Researcher: The target is a Tat pathway signal sequence domain protein from Thioalkalivibrio: MHLPGRSIRILIAGLFVFGLSGNAAAEADPEISVQLNKLEADGDDCRAHLVLENALGEALESFQLDMVVFDKEGVIQRRTAVELAPLREGSTSVRAFRMPDTDCDGIGRILINEIAACEGPEGAIEGCVDRLEIESLADVPLIR

The starting design is a 68-residue minibinder: SNRYRYFQVYFRGRRLAFYARPGEPVLVLLSDGSYLIFRYDDRRDILYVRYYDADDDKDYYYRFYRVR

Modelled complex:
């Protein structure tokens, strides 16, 4: 069907066109999963434990997220990038990231603001933002 | 303007990508528990870095210059 505005067009004949088109972008399962599993205090630091699943159909050699950490009052504490790769195709990995000088109990939520890099063995992978699923099992929401 | 800029930095065989404003520190987290703190000085065009190496439990300081 044609169109901006997503207006419904009545195509009266034509079908000759082609064929119908293809498939809508049928959503299969999400293909990259990032779960904030636990925040663990470690002295003056906070360790974030992430469970990562790569079901893209190829390895991730670079997968970097631009993140913003907010305190309990909703004020930005810092902007942080995280390199989650390497992640083998079909893998599930558990990784711990250390946030220095960070009180785990002072974190209110974490925003994934942008994907700074998403690359496989043959270069950039298109559409990673639409193929990413996030969740949190910690008391701190992970949002986008 | 003081907008966020996109940086790519090669460090120890990795390409790190992040967004930063001049003067504002950016924390980059690695999966081995190491991290880097970048600060861009736009007047000198120098990117200062403090690297914490989790294996050594030590800080290292570097300066990065634009690649020509």
């Amino acid at each position: 069907m044609h169109l901006p505005g997503r207006s419904i067009r009545i195509l009266i004949a034509g079908l000759f066109v082609f064929g119908l088109s293809g498939n809508a972008a049928a959503e299969a399962d999400p293909e990259i999963s990032v779960q904030l599993n636990k925040l663990e205090a470690d002295g003056d630091d906070c360790r974030a434990h992430l469970v990562l699943e790569n079901a893209l159909g190829e390895a991730l050699e670079s997968f970097q997220l631009d993140m913003v950490v907010f305190d309990k009052e909703g004020v930005i504490q810092r902007r942080t990038a995280v390199e989650l790769a390497p992640l083998r195709e079909g893998s599930t990995s558990v990784r711990a990231f250390r946030m220095p000088d960070t009180d785990c109990d002072g974190i209110g939520r974490i925003l994934i603001n942008e994907i700074a890099a998403c690359e496989g063995p043959e270069g950039a992978i298109e559409g990673c933002v639409d193929r990413l699923e996030i969740e949190s099992l910690a008391d701190v929401p992970l949002i986008r | 303007s003081n907008r966020y800029r996109y940086f790519q930095v090669y460090f120890r065989g990795r390409r790190l990508a992040f967004y930063a404003r001049p003067g504002e520190p950016v924390l980059v987290l690695l999966s081995d528990g190491s991290y880097l703190i970048f600060r861009y000085d736009d007047r000198r065009d120098i990117l200062y870095v403090r690297y914490y190496d989790a294996d050594d439990d030590k800080d290292y300081y570097y300066r990065f210059y634009r690649v020509r």

Where do they meet?

Modeller: All structures and binding effects here are predictions, not measurements. The binder's third strand pairs with a target strand, its L27 and L29 making backbone hydrogen bonds to target R79, A81 and E83. Its second strand lies against target Q64, D66, E114 and A116.

Researcher: Binder Y4 rests on target R79, A17 meets target Q64 and A116, and L30 grazes the site. Is a design with Y4M, A17L and L30V worth synthesizing for tighter binding?

Modeller: No, it is predicted to bind far worse. L17 adds packing against target Q64 and A117, but binder Y6 and Y35 lose theirs against target A116 and R98. The larger leucine may displace its neighbours, though no replacement is isolated.

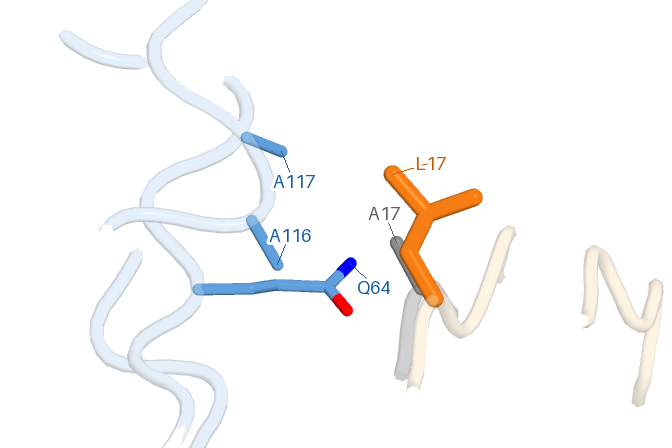
A17L beside target Q64, A116 and A117, with the old side chain gray, the new one orange and target residues blue. The close-ups each come from a single predicted structure, whose polar contacts are dashed; a bond that most other predictions lack is treated as absent in the text.

Researcher: Binder L16 skims target Q64, L27 covers target R78, T80 and P100, and L29 sits among target T80, V82, F97 and M99. Evaluate L16I, L27R and L29K.

Modeller: Predicted affinity falls sharply, and no reliable pose emerges. Lysine probably pays heavily for bringing a charge into that largely hydrophobic patch, and arginine may repel target R78.

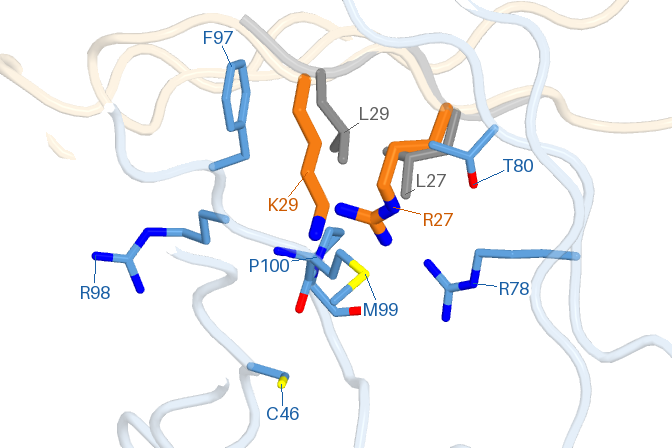
L29K and L27R overlaid on the earlier pose, near target R78, T80, F97 and M99.

Researcher: Binder F18 just reaches target A81. With F18Y, plus L27I beside target T80, should we expect improvement?

Modeller: No, expect a large decline. The binder cannot be placed with confidence, so contacts offer no explanation. Either the added hydroxyl or the shifted branch could matter, conservative as both look.

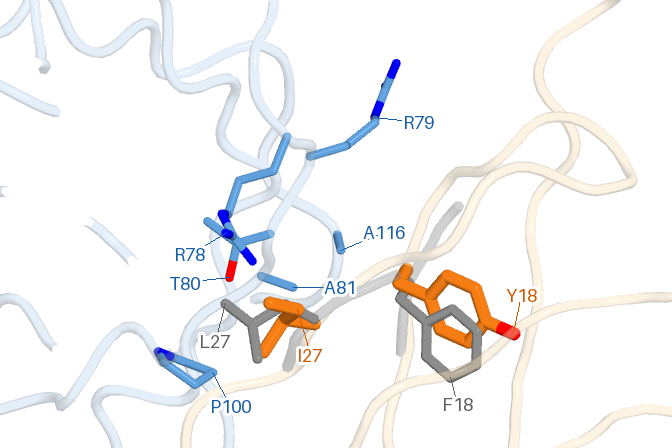
L27I and F18Y with target R78, T80, A81 and P100.

Researcher: Suppose we introduce A17S, where the backbone bonds to target Q64, and L27Q, over target R78, T80 and P100. What happens?

Modeller: Binding is predicted to improve, making this the parent sequence for further replacements. S17 adds a side-chain hydrogen bond to target Q64, and binder L29 gains target R98. Q27 loses packing with target T80 and the backbone bond to R79. The serine hydroxyl plausibly helps, but its share is uncertain.

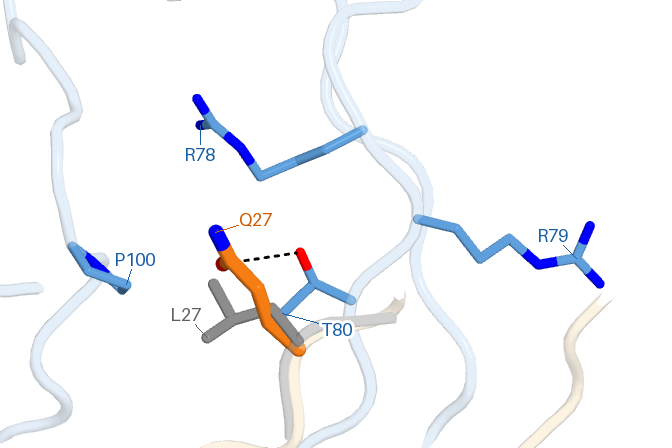
L27Q among target R78, R79, T80 and P100.

Researcher: Binder R5 and P25 make no lasting target contact. How does R5E with P25E stack up against the parent sequence?

Modeller: Behind it in predicted binding. E25 only brushes target R79 and E5 stays clear, so contacts explain little. Losing proline might loosen the binder's loop.

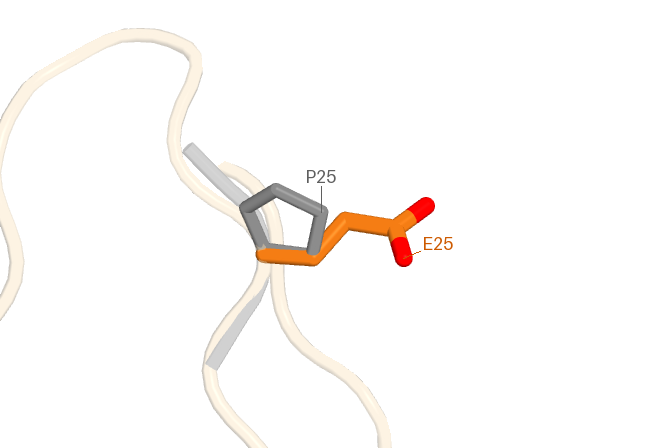
P25E, with no target residue near enough to draw.

Researcher: Binder R14 lightly touches target E83 and A85, and R50 grazes target D101. Say what R14I with R50K does.

Modeller: It greatly loosens the modelled interaction. Neither new residue keeps a steady contact. Weaker attraction to those acidic residues could contribute, though such marginal contacts hardly explain the size of the drop.

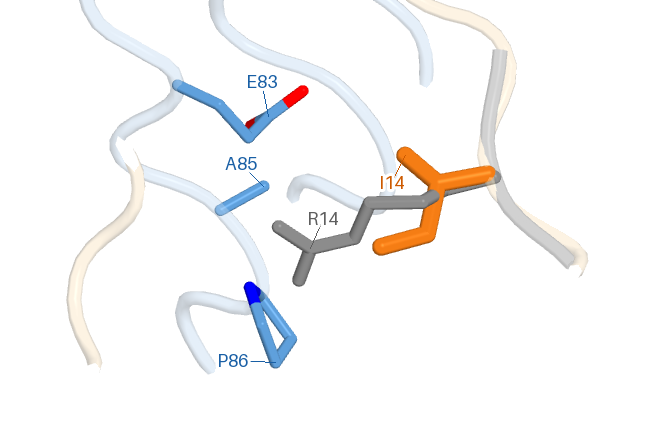
R14I near target E83, A85 and P86.

Researcher: Binder Y35 lies against target R98 and P100. Is Y35Q, with R14M at the interface's edge, worth synthesizing?

Modeller: No, predicted binding is far worse, with no dependable pose. Glutamine may be a poor substitute for a flat ring against proline, although losing the arginine could also matter.

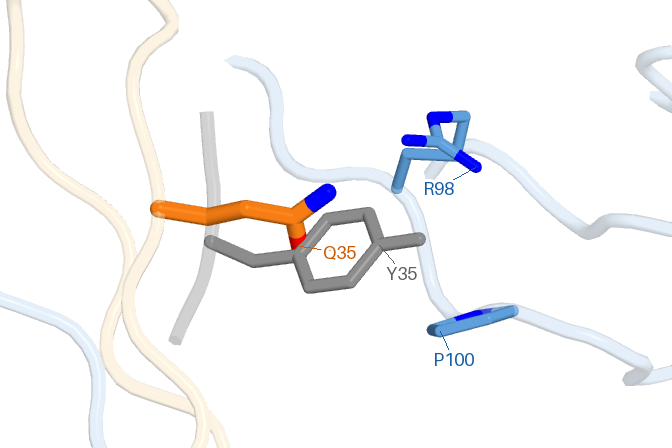
Y35Q beside target R98 and P100.

Researcher: Binder Y6 touches target A116 and bonds to its backbone, while Q27 meets target R78, A81 and P100. How do Y6K and Q27V affect affinity?

Modeller: Computed affinity increases, and this becomes the parent sequence. K6 keeps the hydrogen bond, V27 restores backbone pairing with target R79, and binder L29 trades target R98 for M99. Valine's preference for strands may steady the pairing, though lysine could contribute too.

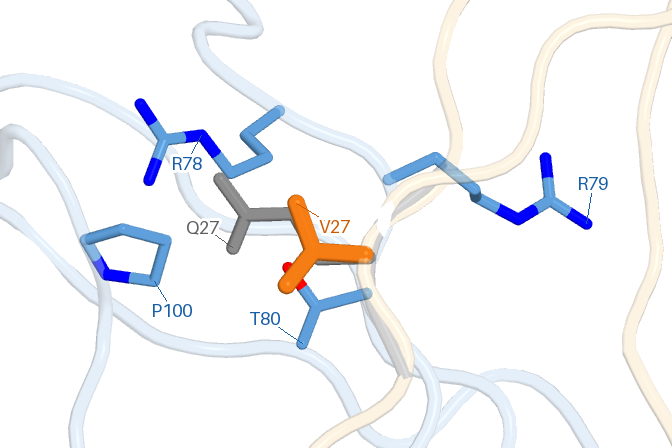
Q27V among target R78, R79, T80 and P100.

Researcher: Binder V28 contacts target A81, and S31 contacts target R95 and F97. Should V28T with S31V improve things?

Modeller: No, expect much weaker binding. T28 retains its contact and binder V27 gains a backbone bond to target T80, but V31 loses target F97. Binder L29 and Y35 also lose target T80 and R98, respectively. A branched residue may fit the loop at 31 less well than serine.

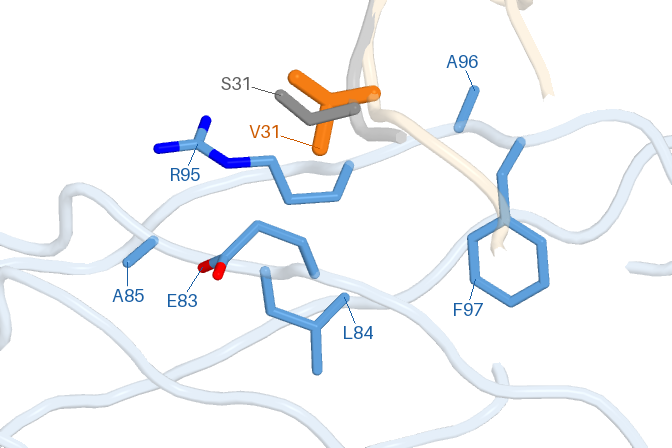
S31V near target E83, R95 and F97.

Researcher: Binder Y4 touches target R79, S17 meets target Q64 and A116, and V28 reaches only target A81. What would Y4Q, S17H and V28F do?

Modeller: Binding is expected to improve, and all three enter the parent sequence. Q4 hydrogen-bonds to target R79, which also gains a salt bridge from binder E24. H17 bonds to target Q64 and reaches A117, while F28 spans target Q64, A81, V82 and E83. Broader ring packing and better polar pairing probably share the credit.

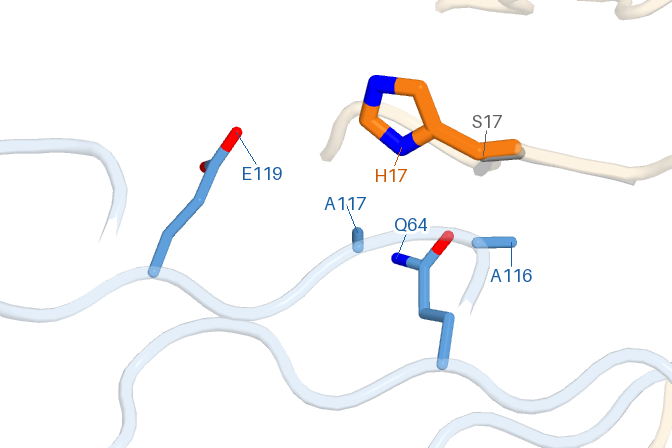
S17H with target Q64, A116, A117 and E119.

Researcher: H17S and F28A remove those rings, and L16F alters a glancing contact with target Q64. How does that design compare?

Modeller: Far behind the parent sequence in the predictions, with no trustworthy pose. Serine served at 17 before, so suspicion falls more on lost packing at 28 or added bulk at 16.

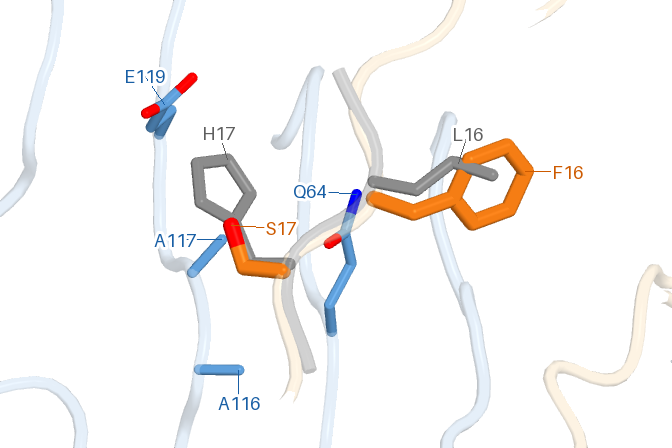
H17S and L16F overlaid on the earlier pose, near target Q64, A116 and A117.

Researcher: Binder V27 touches target R78 and P100, L29 fills the hydrophobic patch, and G33 skims target A96 and R98. What do V27D, L29I and G33D do?

Modeller: They markedly loosen the predicted interaction. D27 and D33 form salt bridges with target R78 and R47, but the pose shifts. I29 misses target M99, binder F28 loses target V82, and binder S31 loses target R95 and F97. The charge pairs apparently cannot repay the lost packing.

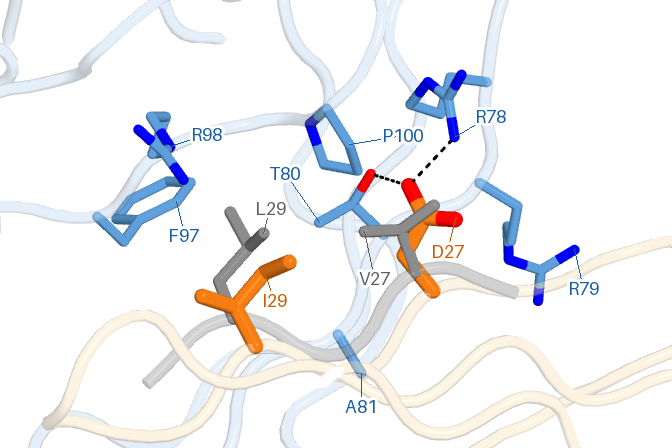
L29I and V27D with target R78, T80, F97 and P100.

Researcher: Binder E24 pairs with target R79, L29 reaches from target T80 to M99, and Y35 rests on target P100. Is a design with E24D, L29V and Y35S worth making?

Modeller: No, it is expected to bind far worse. D24 and S35 lose steady contact, and V29 keeps its backbone bonds but misses target T80 and M99. Each side chain is smaller, and probably falls short of its partners.

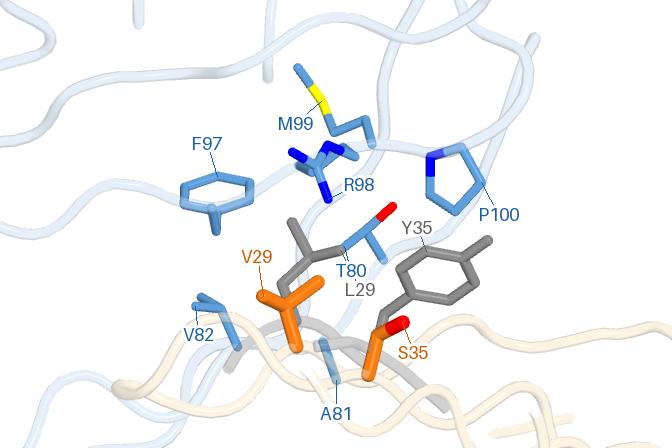
L29V and Y35S with target T80, V82, F97, M99 and P100.

Researcher: Binder R14 now has no stable contact, while F28 and L29 flank the paired target strand. Evaluate R14Y, F28W and L29M.

Modeller: Predicted affinity decreases. Y14 stays clear and W28 finds no new partners. M29 adds target R98 but loses the backbone bond to E83, and binder Q4 loses its bond to target R79. The longer or bulkier side chains may strain the strand pairing.

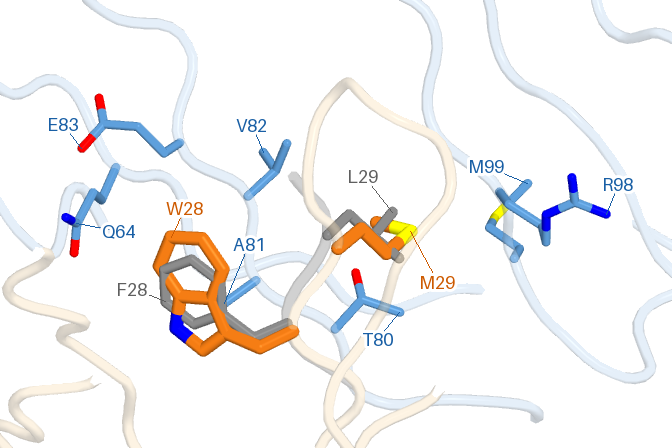
L29M and F28W with target Q64, V82, E83, R98 and M99.

Researcher: Binder E24 and V26 both touch target R79, unlike R14. Should we expect gains from R14N, E24G and V26I?

Modeller: No, expect a steep decline. I26 adds target T80, but G24 forfeits the salt bridge and binder Q4 its hydrogen bond. Depriving target R79 of those partners is a plausible cause, and glycine may also slacken the loop.

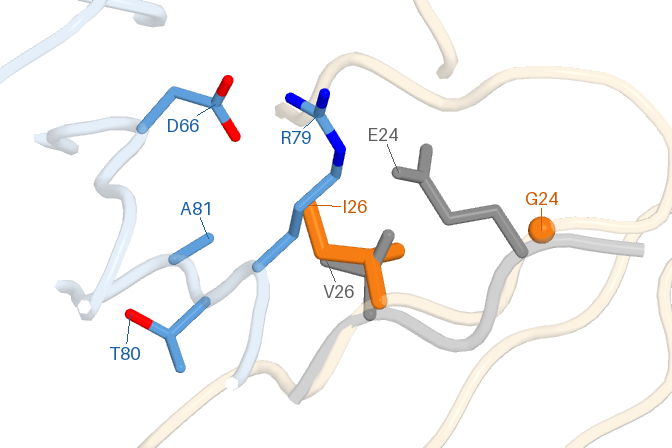
V26I and E24G near target D66, R79, T80 and A81.

Researcher: Binder K6 bonds to target A116, F28 covers target Q64 and A81 through E83, and S31 meets target R95 and F97. Suppose we introduce K6R, F28M and S31E?

Modeller: Modelled binding weakens greatly, and the binder sits differently. R6 has no steady partner, M28 keeps only target E83, and E31 merely grazes target V94 and R95. Losing the ring or crowding the loop might trigger the move.

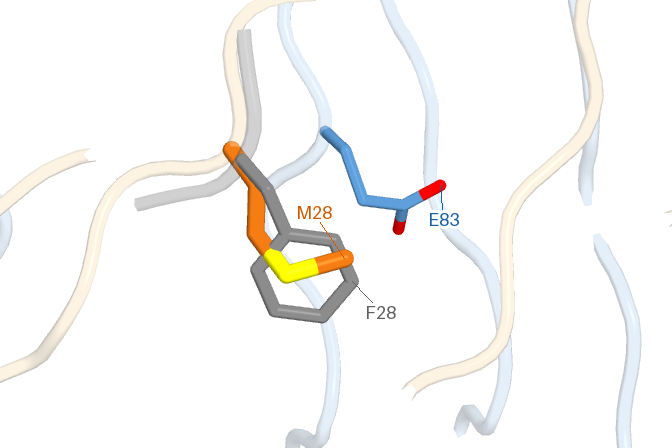
F28M beside target E83, with the old binder overlaid on the new pose.

Researcher: Which design comes out best overall?

Modeller: The one carrying Y4Q, Y6K, A17H, L27V and V28F relative to the start. It is predicted to bind far better, with a confidently modelled interface: SNRQRKFQVYFRGRRLHFYARPGEPVVFLLSDGSYLIFRYDDRRDILYVRYYDADDDKDYYYRFYRVR

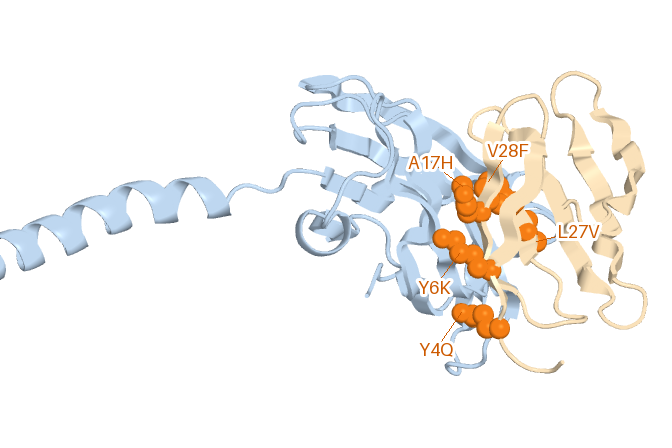
The final complex, with the target pale blue, the binder pale orange and side chains that differ from the start as orange spheres.

Researcher: What does this target want from a binder?

Modeller: The predictions favor backbone pairing with target R79, A81 and E83, supported by compact valine at binder position 27, phenylalanine's broad face at 28, and leucine at 29 against target V82, F97 and M99. Around that strand, they favor binder Q4 and E24 as polar partners for target R79, H17 bonding to target Q64, and K6 bonding to target A116. Small S31 and aromatic Y35 are retained, as are binder R15, paired with target E119, and Y19, though those last two are never varied.

They disfavor charge or a smaller side chain at 29, losing the rings at 28 and 35, enlarging 31 and shortening 24. Every design replacing binder R14 also falls behind, for unclear reasons. Because replacements always come in groups, each single-position preference remains an inference.